The target was a Toprim domain-containing protein from a Candidatus Woesearchaeota archaeon.

Target sequence: MEIEQLINNYKDFLVIVEGQKDCQCLQHLGFTHILILNKPLFAVVEEVVAQQPQKVVLLTDLDTAGKKLYRYLYKHLTRHGIPVDDTLRHFLFKETPVRQIEGLCSYLGLHKL

Starting binder sequence: NERQRKLLNILYPLAKEVYGENSSFYQGSVAFFSDPEIQKSDDLFYFNARMVAKSIKKQRRRLAQ

All structures and binding effects described here were predicted by computation rather than measured.

The first round made the substitution M51Y in the binder, and its predicted effect on binding was detrimental. Met51, on the fourth helix, had rested against the target's loop residues Asn38, Lys39 and Pro40, and tyrosine reached the same ones. Nearby, the binder's Asn48 traded its packing on target Leu41 for Pro40 and Phe42, while binder Leu44 picked up target Tyr72. A rigid ring may have fitted the loop less comfortably than flexible methionine, which was kept.

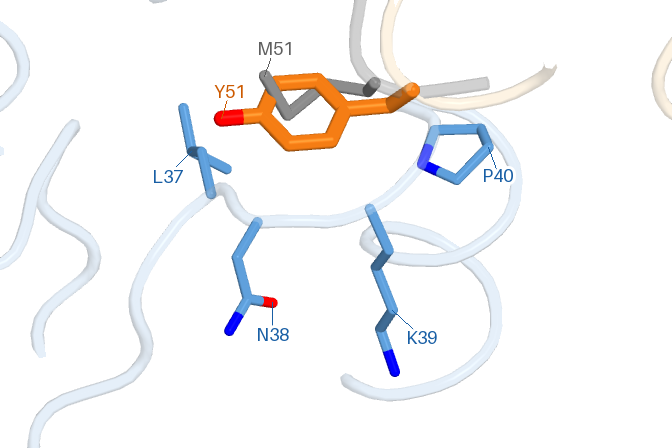
M51Y beside target Leu37, Asn38, Lys39 and Pro40, with the old side chain in gray, the new one in orange and the target's residues in blue. Each close-up shows one of several predicted models, with close polar atoms joined by dashes; the text counts only contacts that most of the models share.

The bottom line on L44W was much poorer predicted binding than the starting design. Leu44, also on the binder's fourth helix, had packed against the target's helical residues Lys68 and Leu69. With tryptophan there, the model could not place the binder reliably, so no new contacts could be read. The large double ring plausibly needed more room than the site offered, and leucine stayed.

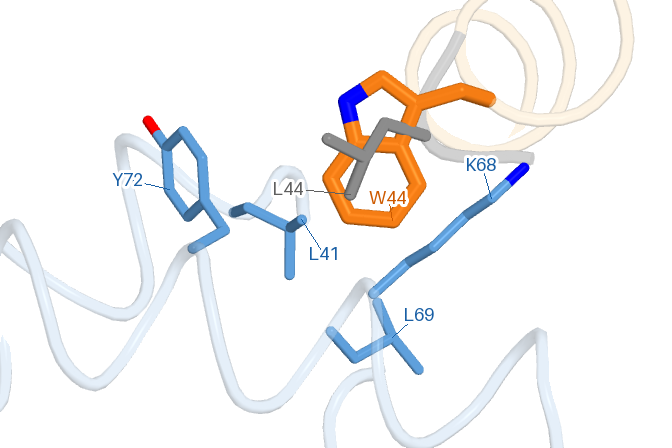
L44W with target Leu41, Lys68, Leu69 and Tyr72.

For F25I, the computed call was weakened binding relative to the best design so far, still the starting sequence. From the binder's second helix, Phe25 had covered target Pro40 and Phe42, whereas isoleucine only grazed Phe42. Binder Leu44 gained a contact with target Tyr72, and Asn48 with target Pro40, but these did not compensate. Aromatic rings pack well against proline and against each other, and the shorter, branched side chain probably could not supply that surface.

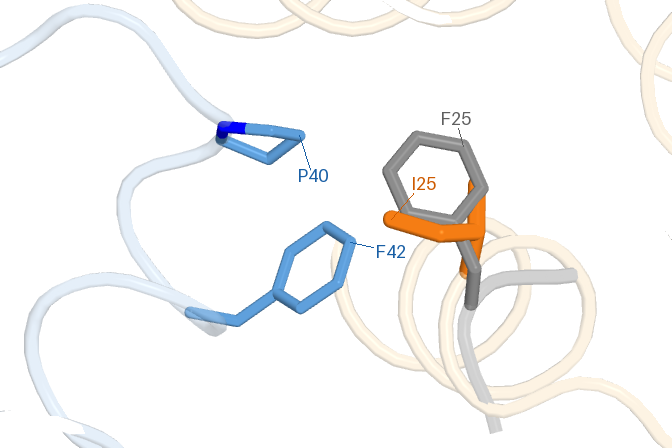
F25I with target Pro40 and Phe42.

The short version for D43T was likely better binding. Asp43, on the binder's fourth helix, had packed against target Ala65 and Lys68 and formed a salt bridge with the lysine. Threonine kept the packing and gave up the bridge, while the neighbouring Leu44 moved from target Lys68 to Tyr72. An exposed salt bridge is often worth little because water competes for both charges, so a neutral side chain with a methyl group may have suited this spot better. D43T was carried forward.

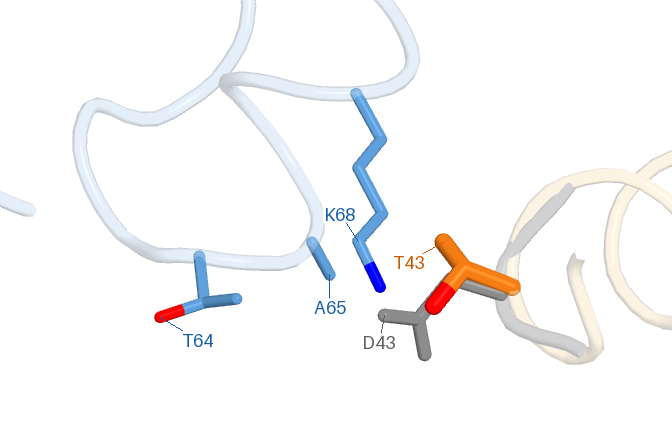
D43T with target Thr64, Ala65 and Lys68.

The predicted outcome for K58A, with the D43T design as the point of comparison, was a wash. Lys58 lay toward the end of the binder's fourth helix and had no lasting contact with the target, nor did the alanine that replaced it. Removing a long, charged side chain apparently mattered little where it had no partner. The substitution was not adopted.

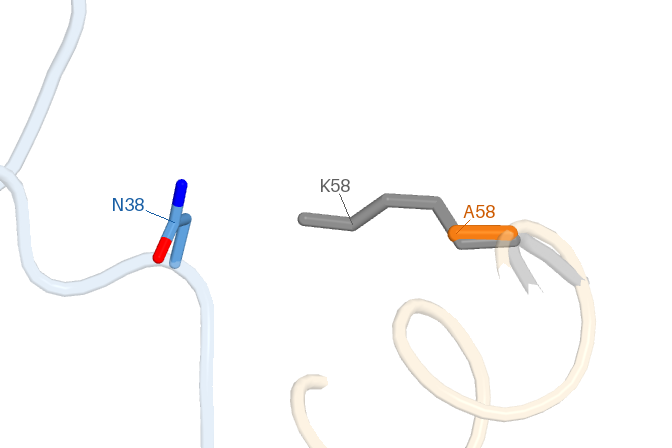
K58A with target Asn38.

As far as binding the target went, M51F was predicted to be strongly detrimental. Phenylalanine lay against target Asn38, Lys39 and Pro40, just as methionine had, so the contacts alone did not explain the drop. Taken with the earlier tyrosine, the result suggested that this loop preferred a slender chain able to bend along it over a flat ring. Met51 remained.

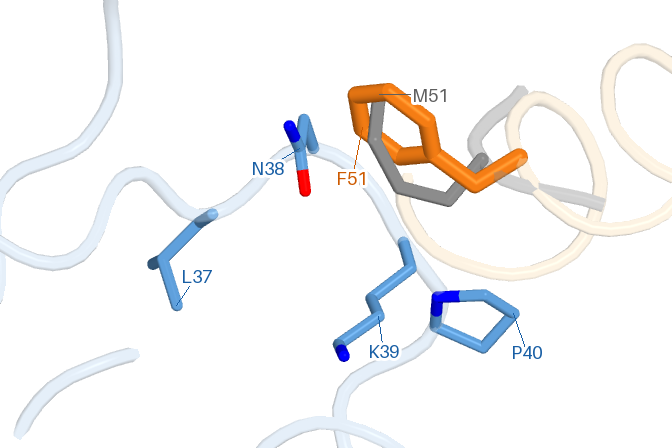
M51F with target Leu37, Asn38, Lys39 and Pro40.

For L44I, the bottom line was poorer modelled binding. In the best design so far, Leu44 touched target Leu69 and Tyr72, and isoleucine added Leu41 and Lys68 to these. Touching more residues evidently did not mean fitting them better. Isoleucine is the same size as leucine but branches next to the backbone, which may have made it sit less easily in the helix or against the target. Leucine was retained.

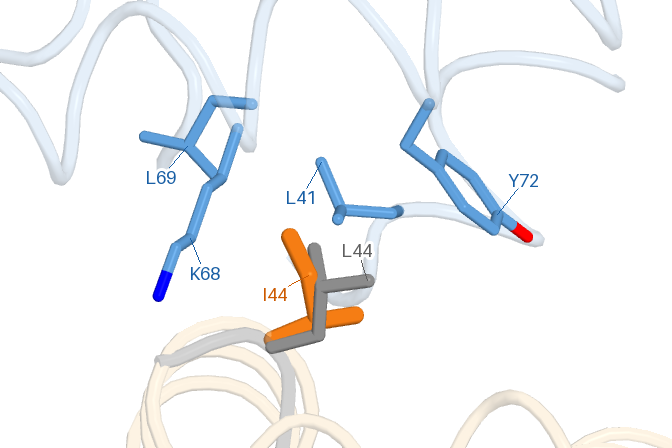
L44I with target Leu41, Lys68, Leu69 and Tyr72.

The predicted call on L44Y was binding greatly weakened relative to the best design so far. Where leucine had settled against target Leu69 and Tyr72, tyrosine left the model without a trustworthy arrangement of the complex. Any structural explanation was therefore tentative, but the result echoed tryptophan and pointed to a site with little room for an aromatic ring. The substitution was dropped.

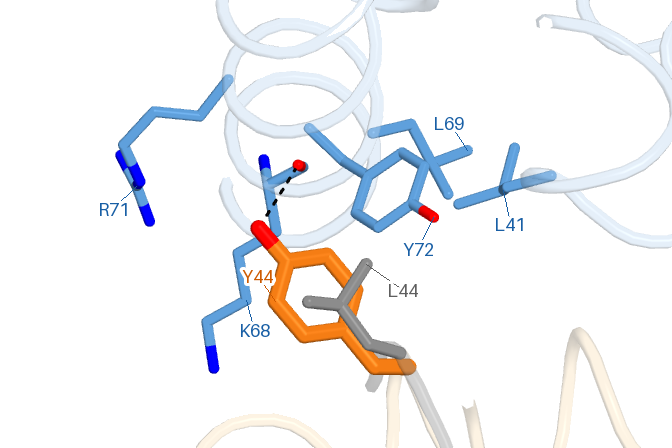
L44Y with target Leu41, Lys68, Leu69, Arg71 and Tyr72.

In short, I38F was expected to bind much worse. Ile38, on the binder's third helix, had leaned on target Tyr72, and phenylalanine did the same. Pairing aromatic rings can be favourable, but only when their spacing and angle allow it. The unchanged partner gave no clear reason for the loss, though the extra bulk may have been hard to accommodate. Ile38 was left in place.

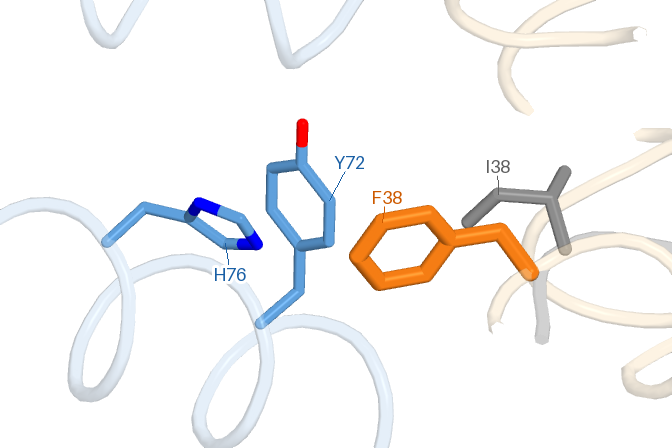
I38F with target Tyr72 and His76.

Compared with the best design so far, the computed outcome for S29M was a gain. Ser29 sat one turn from Phe25 on the binder's second helix and touched target Phe42, which remained the partner after the change. Methionine is longer and more hydrophobic than serine, so it probably covered the ring more fully, and it also tends to favour a helix. The best design so far now carried S29M+D43T.

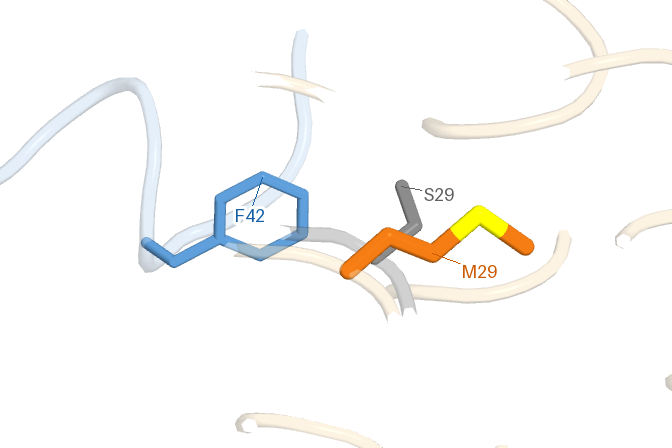
S29M with target Phe42.

Where predicted binding was concerned, Q4K was beneficial. Neither glutamine nor lysine at this position on the binder's first helix made a persistent contact with the target, so the interface offered no explanation. An indirect effect through the binder's charge or fold was possible but unproven. The substitution was kept, making Q4K+S29M+D43T the best design so far.

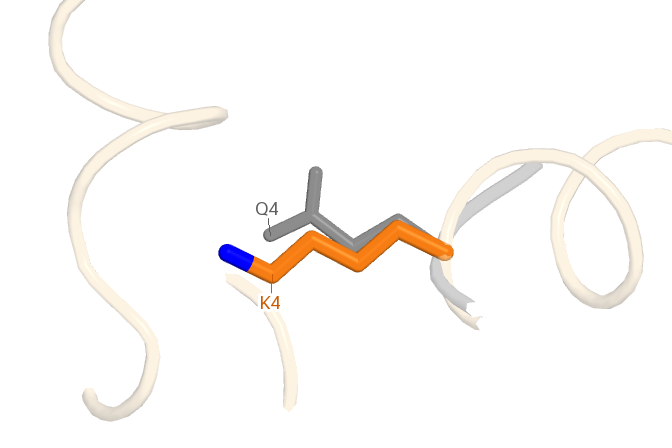
Q4K, with no target residue near enough to be drawn.

The round with F32Y came down to poorer predicted binding. Phe32, on the binder's second helix, had packed against target Phe42 and Tyr72. Tyrosine preserved both contacts, and binder Asn48 gained one with target Pro40. The only chemical addition was a hydroxyl group, which may have been unwelcome among these rings because it found no hydrogen bond to the target. Phenylalanine stayed.

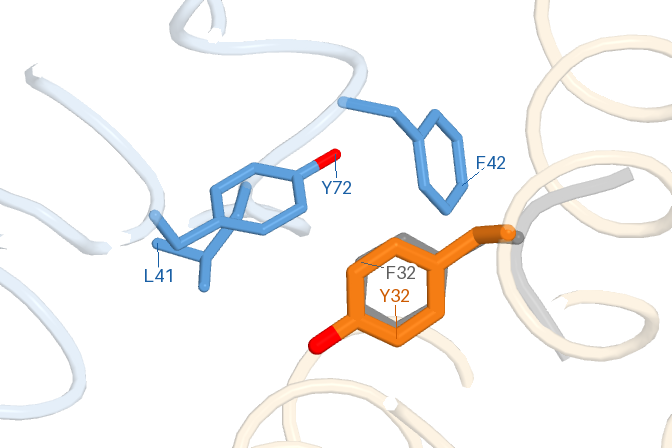
F32Y with target Leu41, Phe42 and Tyr72.

For F25L, the modelled call was sharply weakened binding against the best design so far. Leucine still packed on target Phe42 but lost Pro40, and a contact gained between binder Leu44 and target Tyr72 did not make up for it. As with isoleucine, being hydrophobic seemed insufficient without the breadth of a ring that could span both target residues. Phe25 was retained.

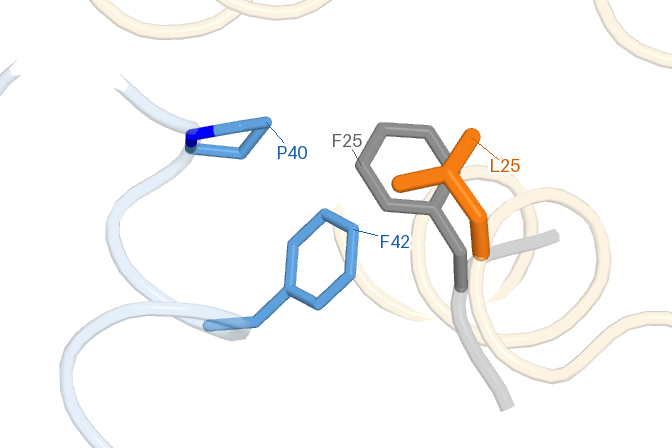
F25L with target Pro40 and Phe42.

The short version for F25Q was likely far worse binding. Polar glutamine lost target Pro40 and only brushed Phe42, and the binder's Met29 came away from Phe42 as well. Elsewhere, binder Glu37 gained packing on target Tyr72 and a hydrogen bond to His76, while binder Leu44 also reached Tyr72. This suggested that the binder had shifted toward Tyr72 as its hold on Phe42 loosened. The substitution was discarded.

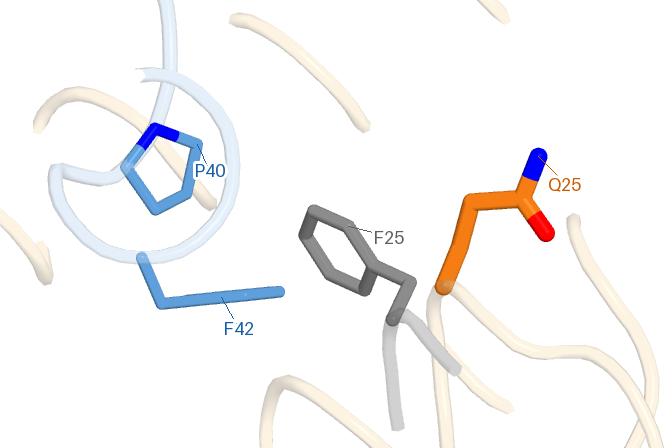
F25Q with target Pro40 and Phe42.

The predicted outcome for F25G, set against the best design so far, was a large loss. With no side chain, the position had no stable contact with target Pro40 or Phe42. The pattern seen with glutamine returned: binder Met29 left Phe42, binder Glu37 and Leu44 met target Tyr72, and Glu37 hydrogen-bonded to target His76. Glycine can also loosen a helix, but the missing ring was what all the replacements here shared. Phe25 again stayed.

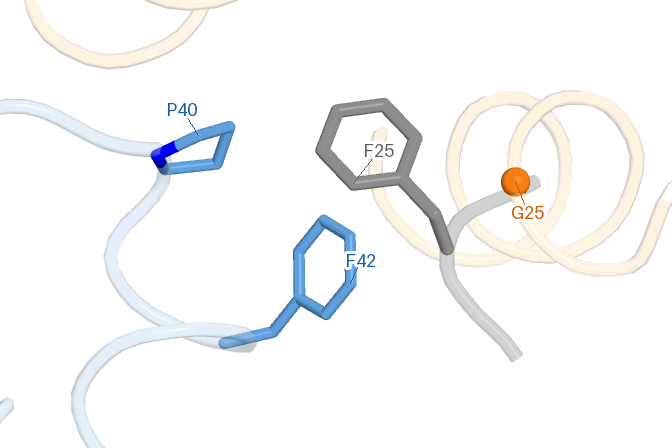
F25G with target Pro40 and Phe42.

For binding to the target, F32W was computed to be highly detrimental. Phenylalanine had bridged target Phe42 and Tyr72, whereas tryptophan kept only Phe42, although binder Leu44 gained a contact with Tyr72. Like tyrosine, tryptophan adds both size and a polar group, and the site appeared to favour the plain, smaller ring. The substitution was not carried forward.

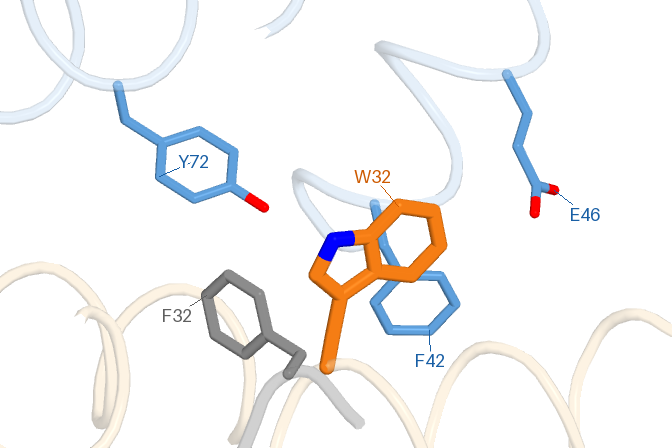
F32W with target Phe42, Glu46 and Tyr72.

The bottom line on V52D was far poorer predicted binding. Val52, on the binder's fourth helix, had packed against target Pro40, and aspartate yielded no dependable model of the complex. The cause could only be inferred, but a charge pressed against proline's nonpolar ring would lose contact with water and gain no partner in return. Valine was kept.

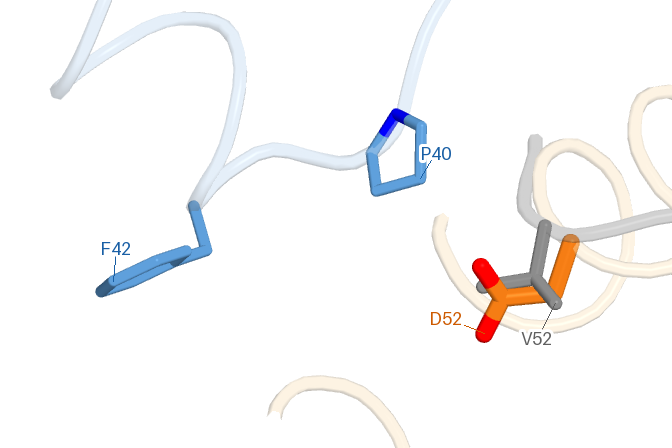
V52D with target Pro40 and Phe42.

The best design overall was Q4K+S29M+D43T. It was predicted to bind far better than the starting design, and its interface was modelled with confidence.

Final binder sequence: NERKRKLLNILYPLAKEVYGENSSFYQGMVAFFSDPEIQKSDTLFYFNARMVAKSIKKQRRRLAQ

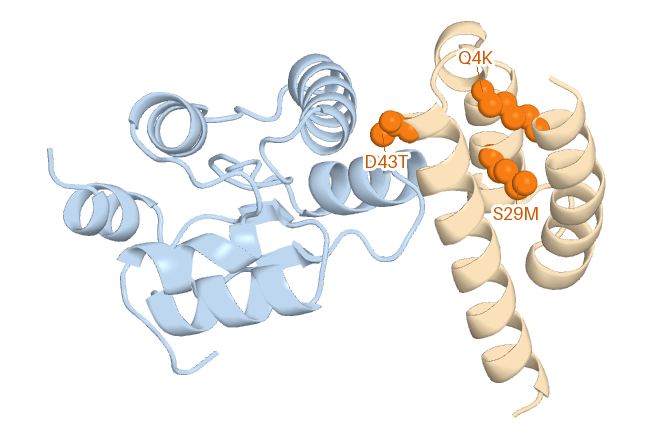
The whole final complex, with the target in pale blue, the binder in pale orange and the side chains that differ from the start as orange spheres.

For this target, the predictions favoured a closely fitted, mostly hydrophobic surface. Around target Pro40 and Phe42, they preferred the binder's Phe25 to span both residues, methionine over serine at 29 to cover Phe42, and nonpolar Val52 against the proline. Target Tyr72 was best met by Ile38 and by Phe32, which also reached Phe42. Flexible Met51 suited the target loop from Asn38 to Pro40, Leu44 suited target Leu69, and neutral Thr43 was preferred to aspartate beside target Ala65 and Lys68.

The binder's Phe47 packed on target Leu37, Leu41 and Leu69, and its Asn48 packed on Leu41 and hydrogen-bonded to that residue's backbone. Both appeared central, though neither was varied. Away from the interface, lysine was favoured at binder position 4 for reasons that remained unclear, and alanine at 58 made no appreciable difference.

The predictions argued against aromatic rings at binder positions 38, 44 and 51, isoleucine at 44, a larger or more polar ring at 32, a negative charge at 52, and giving up the ring at 25. Added bulk or extra contacts did not by themselves improve predicted binding, which seemed to depend more on how well each side chain's shape matched its site.